Editing an antibody Fv against Rhodobacterales succinate dehydrogenase

The target is succinate dehydrogenase from Rhodobacterales, possibly a single domain of it: MTKLAAFLLLALAACTPASRDDLTRAAAKTAIRPILADKLPGVPVEPAIDCVIDNANSNELLSLAADSVTGPTASTRQIVTTIVSRTGTIQCLATRGLPALLR

The starting Fv, with its heavy (HC) and light (LC) chains each numbered sequentially: VH: QVQLVQSGAEVKKPGASVKVSCKASGYTSIMSKIEWVRQAPRQGLEWMGEIGILNGYTRLNQKFKDRVTMTRDTSTSTVYMELSSLRSEDTAVYYCARTFVFGNEQYWGQGTLVTVSS VL: DIVMTQTPLSLSVTPGQPASISCRSSQSLLDSLAAINLYWYLHKPGQPPQLLIYEASTRDSGVPDRFSGSGSGTDFTLKISRVEAEDVGVYYCMQSRQLPYTFGGGTKVEIK

Computed backbone of the complex, before any changes:
Amino acid sequence: MTKLAAFLLLALAACTPASRDDLTRAAAKTAIRPILADKLPGVPVEPAIDCVIDNANSNELLSLAADSVTGPTASTRQIVTTIVSRTGTIQCLATRGLPALLR
Amino acid sequence: QVQLVQSGAEVKKPGASVKVSCKASGYTSIMSKIEWVRQAPRQGLEWMGEIGILNGYTRLNQKFKDRVTMTRDTSTSTVYMELSSLRSEDTAVYYCARTFVFGNEQYWGQGTLVTVSS
Amino acid sequence: DIVMTQTPLSLSVTPGQPASISCRSSQSLLDSLAAINLYWYLHKPGQPPQLLIYEASTRDSGVPDRFSGSGSGTDFTLKISRVEAEDVGVYYCMQSRQLPYTFGGGTKVEIK
């Protein structure tokens, strides 16, 4: 474990539960942003990120947050692929992303 | 049980245009793209371009950029590829393929033979 | 354009024996997201092409586990652990690292 990864794990343990959830979601967004920009050309990336994060389960969010520290892997892309395949994520992208693209 | 059905074979003269359709039936995700790949007689596969279903965003092989147009009609779940200024070397089987945007879960049409002869 | 070179051009295999196909790219297929932009396709006689492997080593859904892909950078291998009659056809590698996406020249696999 790198010194940076160890520090981040200790920092998360010291936070309140609400602050820890906020940090986890922020870190997860950082991990997925470049993946979505690459795979969804021409789609506004921030609404797409929100759709993915809102449809991720707790384990997926934690895994993505860890990947923001250690760098993306095939596992990172597989997690995002799984979330983007969900009906909830697709509906979110269709309602929030598509109107912005059509203006 | 996703199926892609392409329009029928066509015979064209040099200088004409051809428009090949690719219609999806069954459930298809808007998180898909349609890719076009052709194969000339006794040749390998050649990628022509792709169009995203969600937003119509295209990426084209520069070899064909002046001559190829890709469009989608979401109301009929149909994608079109139009190739203009046809030459004899454009004689090929043209395939459409639906691919999830992450590159997995791919489905292919049956192919459309386009013959260009004078 | 990235040139994709496949070897051998053809393979004649006894049923049940392994087969190995090599693909070499003129440039690295690794991107800044640590993805390897390499695909393997099988084009069986009388059928459209079908995807076997994406990201160099991940089998697409429904692809038998006798197919495996490996490699990184510029050198890639598709292996068939035990060739079956249904595996006959032309195998292509393809890169999606940069436009235009390009295929290798193909490797014809036959049963002897």
């Amino acid at each position: 474990m790198t010194k940076l990864a160890a520090f981040l794990l200790l920092a998360l343990a010291a936070c309140t539960p609400a602050s820890r959830d906020d940090l986890t979601r922020a870190a997860a967004k950082t991990a997925i942003r470049p993946i979505l920009a690459d795979k969804l050309p021409g789609v506004p990336v921030e609404p797409a990120i929100d759709c993915v994060i809102d449809n991720a389960n707790s384990n997926e969010l934690l895994s993505l947050a860890a990947d923001s520290v250690t760098g993306p892997t095939a596992s990172t892309r597989q997690i995002v692929t799984t979330i983007v395949s969900r009906t909830g994520t697709i509906q979110c992208l269709a309602t929030r992303g598509l109107p912005a693209l059509l203006r | 049980q996703v199926q892609l059905v392409q329009s029928g074979a066509e015979v064209k003269k040099p200088g004409a245009s051809v428009k090949v359709s690719c219609k999806a039936s069954g459930y298809t995700s808007i998180m898909s793209k349609i890719e076009w790949v052709r194969q000339a007689p006794r040749q390998g596969l050649e990628w022509m371009g792709e169009i995203g279903i969600l937003n119509g965003y295209t990426r084209l092989n520069q070899k064909f950029k002046d001559r190829v147009t890709m469009t989608r009609d979401t109301s009929t779940s149909t994608v079109y590829m139009e190739l203009s200024s046809l030459r004899s070397e454009d004689t090929a089987v043209y395939y459409c393929a639906r691919t999830f945007v992450f590159g997995n879960e791919q489905y292919w049409g049956q192919g459309t033979l386009v013959t260009v002869s004078s | 354009d990235i040139v994709m070179t496949q070897t051998p051009l053809s393979l004649s295999v006894t049923p049940g024996q392994p087969a190995s196909i090599s693909c070499r790219s003129s440039q690295s297929l690794l991107d800044s997201l640590a993805a390897i932009n390499l695909y393997w396709y099988l084009h069986k006689p009388g059928q459209p092409p079908q995807l076997l492997i994406y990201e160099a080593s991940t089998r697409d859904s429904g692809v038998p586990d006798r197919f495996s892909g490996s490699g990184s950078g510029t050198d890639f291998t598709l292996k068939i652990s035990r060739v079956e009659a249904e595996d006959v056809g032309v195998y292509y590698c393809m890169q999606s690292r940069q436009l235009p996406y390009t295929f290798g020249g193909g490797t014809k696999v036959e049963i002897k």

Nothing here has been tested at the bench; all structures and effects on binding are computed predictions.

1. The HC V101P variant is thought to be about as able to bind the target as the starting design. In CDR-H3, valine rests against target Leu40, while proline moves to target Lys39 and adds a backbone hydrogen bond. HC Asn55 loses its bond to the backbone of target Pro41, so gains and losses may cancel. The starting design remains the running best.

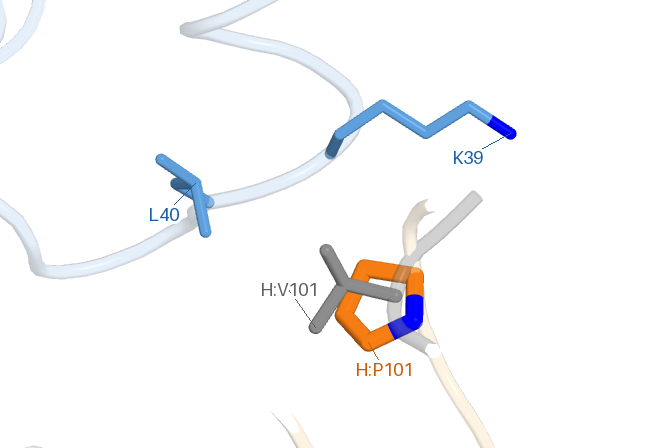
HC V101P beside target Lys39 and Leu40, with the old side chain gray, the new one orange and target residues blue. Here and below, any dashes link polar atoms that lie close in one sampled model; the text counts only contacts that most of the models share.

2. The thing to know about HC F102R is that it greatly weakens the predicted interaction. This CDR-H3 phenylalanine lies against target Ile35, Lys39, Val80, Thr81 and Val84, a largely nonpolar helical patch. With arginine the binder sits differently, forming a salt bridge to target Asp38 but bringing positive charge near target Arg77. That looks a poor trade, and phenylalanine stays.

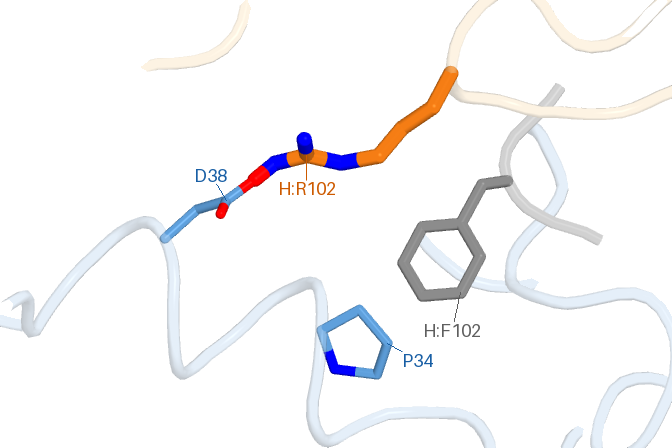
HC F102R with target Pro34 and Asp38, the old binder overlaid on the new pose.

3. Should HC F102W be made, recognition of the target is expected to deteriorate. Tryptophan keeps target Lys39, Thr81 and Val84 but exchanges Ile35 and Val80 for Leu36 and Leu40. HC Met31 and HC Phe100 also lose some packing, suggesting that the larger ring disturbs its surroundings. The edit is dropped.

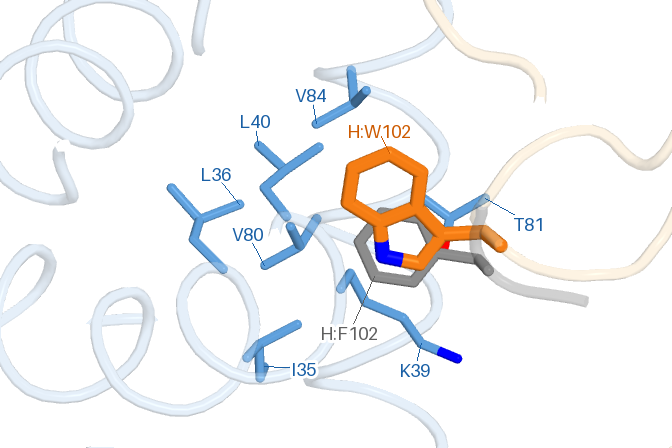
HC F102W among target Ile35, Leu36, Lys39, Leu40, Val80, Thr81 and Val84.

4. With HC G52Y, the Fv is predicted to bind more strongly than the running best. Glycine at this CDR-H2 position makes no lasting contact, whereas tyrosine reaches target Pro41. Aromatic faces pair well with proline rings, which plausibly explains the gain. The edit is carried forward.

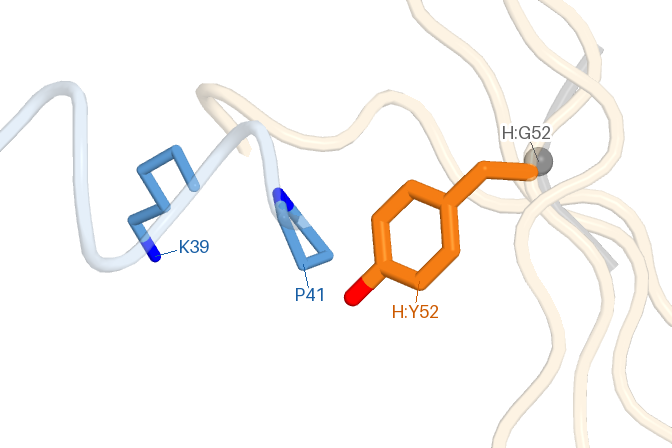
HC G52Y beside target Lys39 and Pro41.

5. HC V101Y is thought to leave the binder less able to bind the target. Tyrosine meets target Leu40 just as valine does, while LC Ala35 loses its packing against target Arg77. The extra bulk finds no new partner and may nudge neighbouring loops, so valine stays.

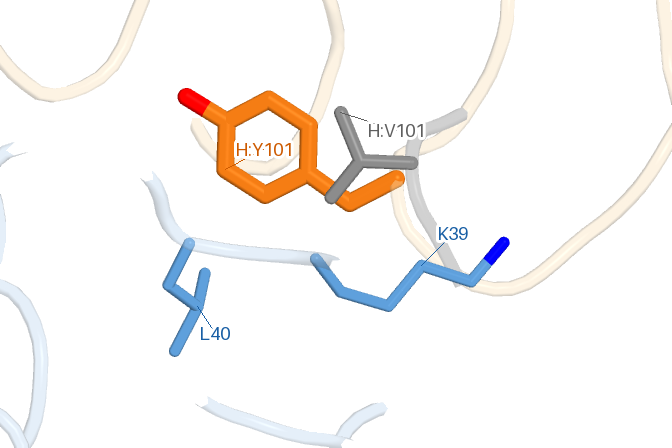
HC V101Y beside target Lys39 and Leu40.

6. The point about HC Y52L is that it weakens the modelled interaction. Leucine keeps target Pro41 and adds Leu40, and HC Arg59 gains a hydrogen bond to the backbone of target Asp38. These additions do not explain the decline, though a flat ring may suit proline better than a branched chain does. Tyrosine is retained.

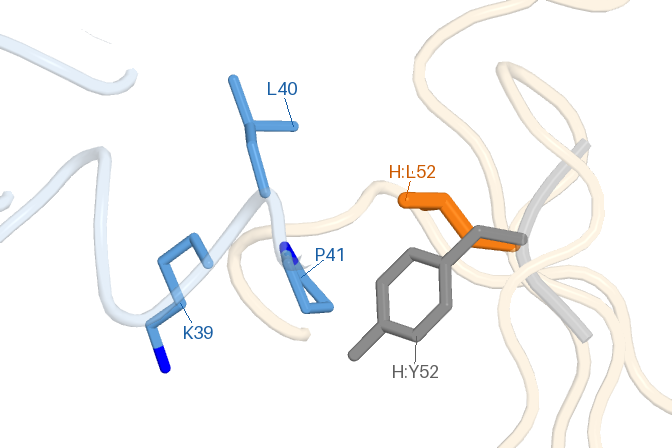
HC Y52L with target Lys39, Leu40 and Pro41.

7. Should HC G103T be made, recognition is predicted to improve. This CDR-H3 glycine has no stable partner, and threonine only grazes target Thr81. Nearby, the HC Val101 backbone gains a hydrogen bond to target Lys39, while HC Phe102 loses target Val80. The benefit may come from restraining a flexible loop. The edit joins the running best.

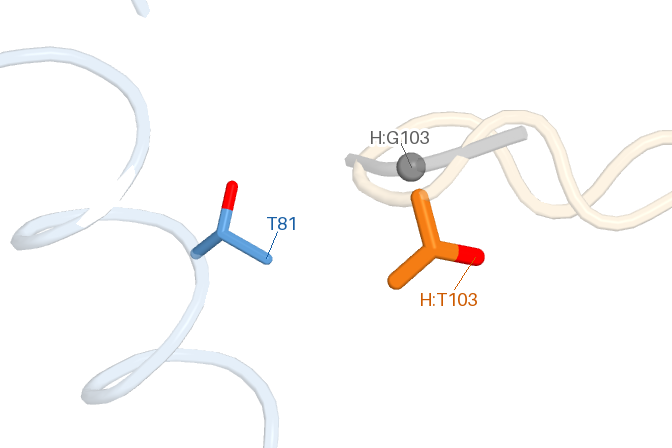
HC G103T beside target Thr81.

8. With HC I34V, the Fv is computed to bind about as strongly as the running best. Neither residue at this CDR-H1 position holds on to the target, so trimming one carbon probably changes little at the interface. Isoleucine stays.

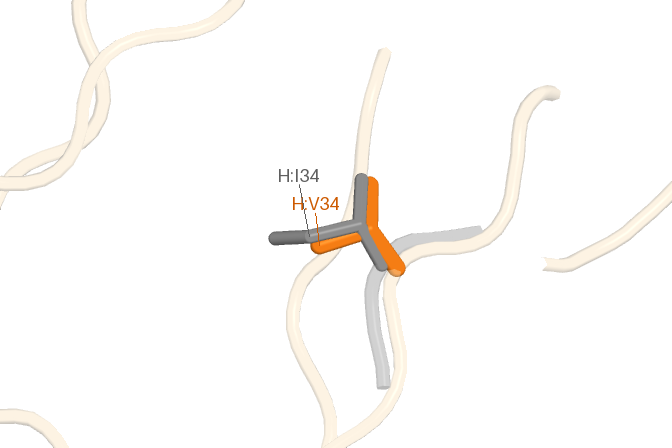
HC I34V, with no target residue near enough to draw.

9. The HC F102L variant is thought to be less able to bind. In the running best, phenylalanine contacts target Leu36, Lys39, Leu40, Thr81 and Val84, and its backbone bonds to that threonine. Leucine keeps only target Lys39 and Val84. Hydrophobicity alone seems insufficient without the ring's reach, and the edit is discarded.

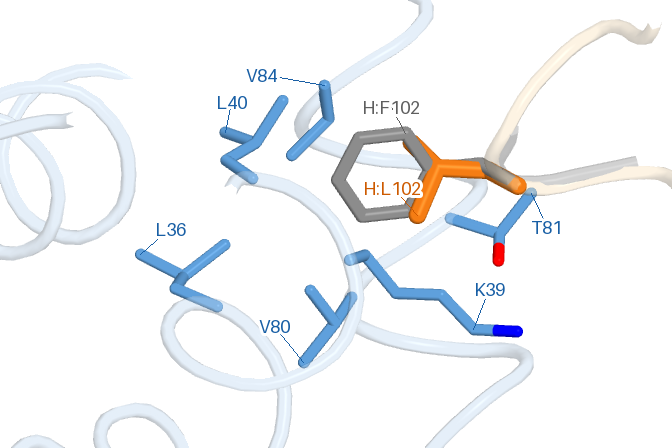
HC F102L among target Leu36, Lys39, Leu40, Val80, Thr81 and Val84.

10. The thing to know about LC S32K is that it leaves the predicted interaction essentially alone. Serine and lysine both merely brush target Pro72 from CDR-L1, and the new charge finds no partner on the target. Serine is kept.

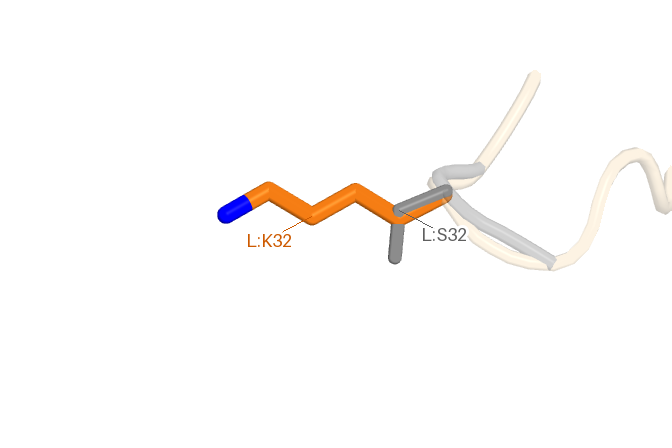
LC S32K, with no target residue close enough to show.

11. Should HC V101D be made, recognition is expected to worsen. Valine's backbone hydrogen bond to target Lys39 disappears, and aspartate only skims target Lys39 and Leu40. No salt bridge forms despite the nearby lysine, so the carboxylate may be shedding water without compensation. Valine remains.

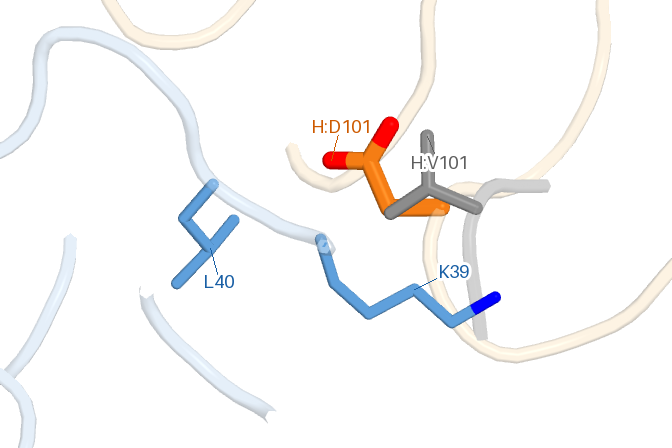
HC V101D beside target Lys39 and Leu40.

12. With HC F100H, the Fv is modelled as binding more strongly than the running best. By now this CDR-H3 phenylalanine has no persistent target contact, and histidine makes none either. The HC Val101 backbone also loses its bond to target Lys39, so the contacts do not account for the gain. The edit is carried forward.

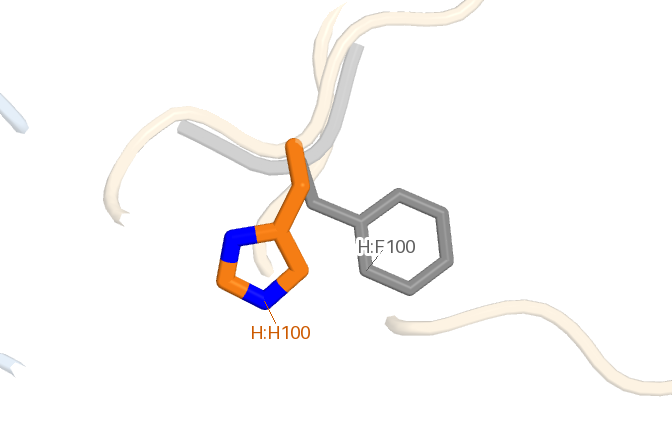
HC F100H, with no target residue within drawing range.

13. LC L33I is thought to leave the binder about as able to bind as before. This CDR-L1 leucine lies against target Pro34, Ile35 and Asp38, with its backbone bonded to target Arg77. Isoleucine preserves all this and adds packing against target Pro72 and Arg77. Either isomer appears to serve, and leucine stays.

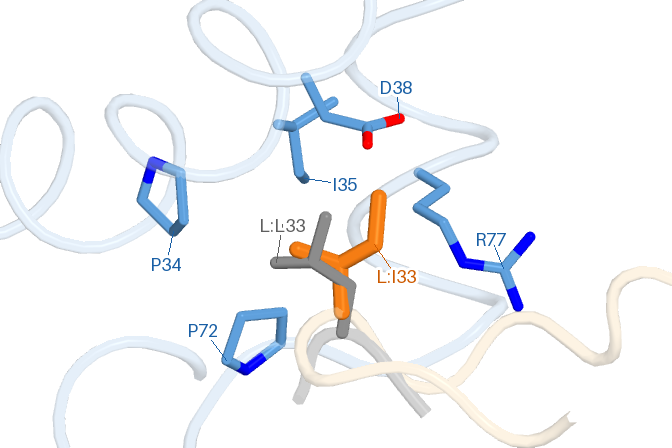
LC L33I among target Pro34, Ile35, Asp38, Pro72 and Arg77.

14. The point about HC V101A is that it leaves the computed interaction much the same. Valine leans on target Lys39, which alanine scarcely reaches. Meanwhile HC Met31 picks up target Leu40 and Val84, and LC Leu33 picks up target Pro72, perhaps compensating. The edit is not adopted.

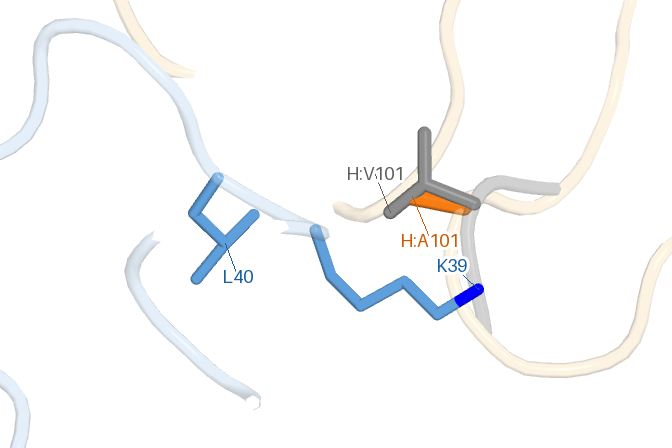
HC V101A beside target Lys39 and Leu40.

15. Should HC Y52F be made, recognition is predicted to continue largely unaltered. Both rings sit against target Pro41. Taken with the glycine and leucine results, this suggests that the aromatic ring matters and the hydroxyl is dispensable. Tyrosine stays.

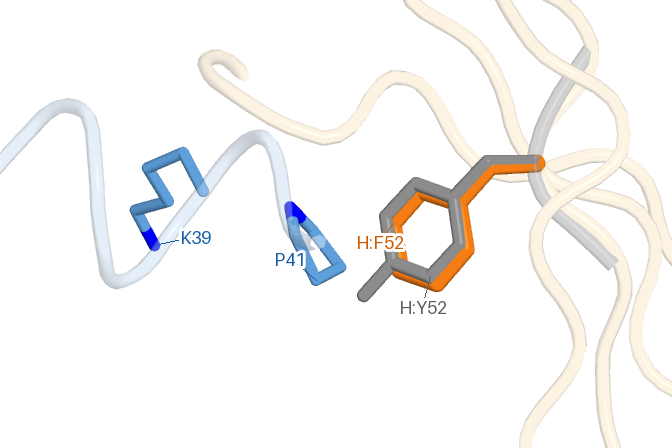
HC Y52F beside target Lys39 and Pro41.

16. With LC A35Q, the Fv is expected to bind about as strongly as the running best. The CDR-L1 alanine hardly meets target Arg77, whereas glutamine rests against it and hydrogen-bonds to target Asp38 and Lys39. Such bonds may simply replace those made with water. Alanine is retained.

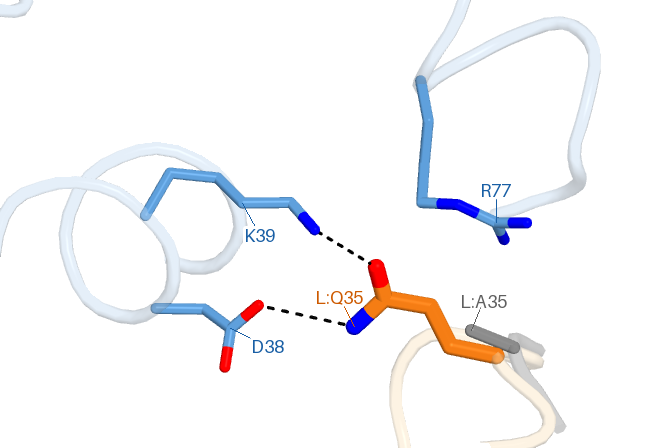
LC A35Q with target Asp38, Lys39 and Arg77.

The overall best design carries HC G52Y, HC G103T and HC F100H, and is predicted to bind far better than the start: VH: QVQLVQSGAEVKKPGASVKVSCKASGYTSIMSKIEWVRQAPRQGLEWMGEIYILNGYTRLNQKFKDRVTMTRDTSTSTVYMELSSLRSEDTAVYYCARTHVFTNEQYWGQGTLVTVSS VL: DIVMTQTPLSLSVTPGQPASISCRSSQSLLDSLAAINLYWYLHKPGQPPQLLIYEASTRDSGVPDRFSGSGSGTDFTLKISRVEAEDVGVYYCMQSRQLPYTFGGGTKVEIK

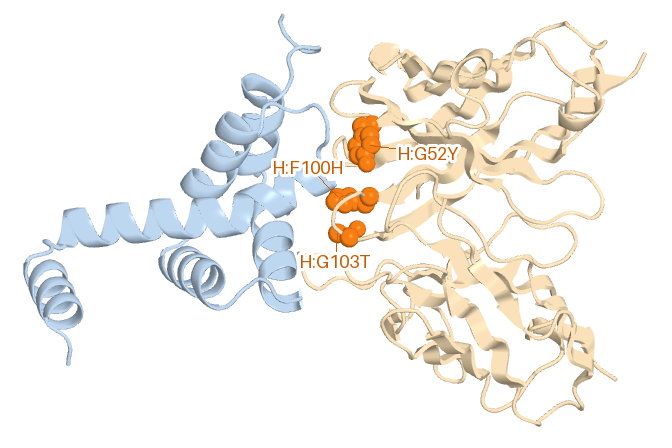
The final complex, with the target pale blue, the binder pale orange and side chains that differ from the start as orange spheres.

For this target, the predictions favor phenylalanine at HC 102, set against the helical surface around target Leu36, Lys39, Thr81 and Val84. Size and shape both seem to count: leucine and tryptophan do worse, and arginine far worse. They also favor an aromatic ring, tyrosine or phenylalanine, at HC 52 against target Pro41, in preference to glycine or leucine.

Elsewhere in CDR-H3, the predictions prefer a compact, uncharged residue at HC 101. Valine, proline and alanine all serve, while tyrosine and aspartate are best avoided. Threonine at HC 103 and histidine at HC 100 are favored despite little or no direct contact, possibly through loop shape.

The rest of the confidently modelled interface includes HC Ile30, Met31 and Leu54 on the nonpolar stretch from target Ile90 to Leu98, HC Asn55 and Tyr57 around target Pro41, and a salt bridge from LC Glu55 to target Arg77, though no step varies these binder positions. The backbones of LC Leu33 and Ala34 also hold that arginine, and LC 33 accepts leucine or isoleucine. Lysine at LC 32 and glutamine at LC 35 bring no predicted gain, so a well-fitted ring looks a better investment here than extra charge or hydrogen bonds in CDR-L1.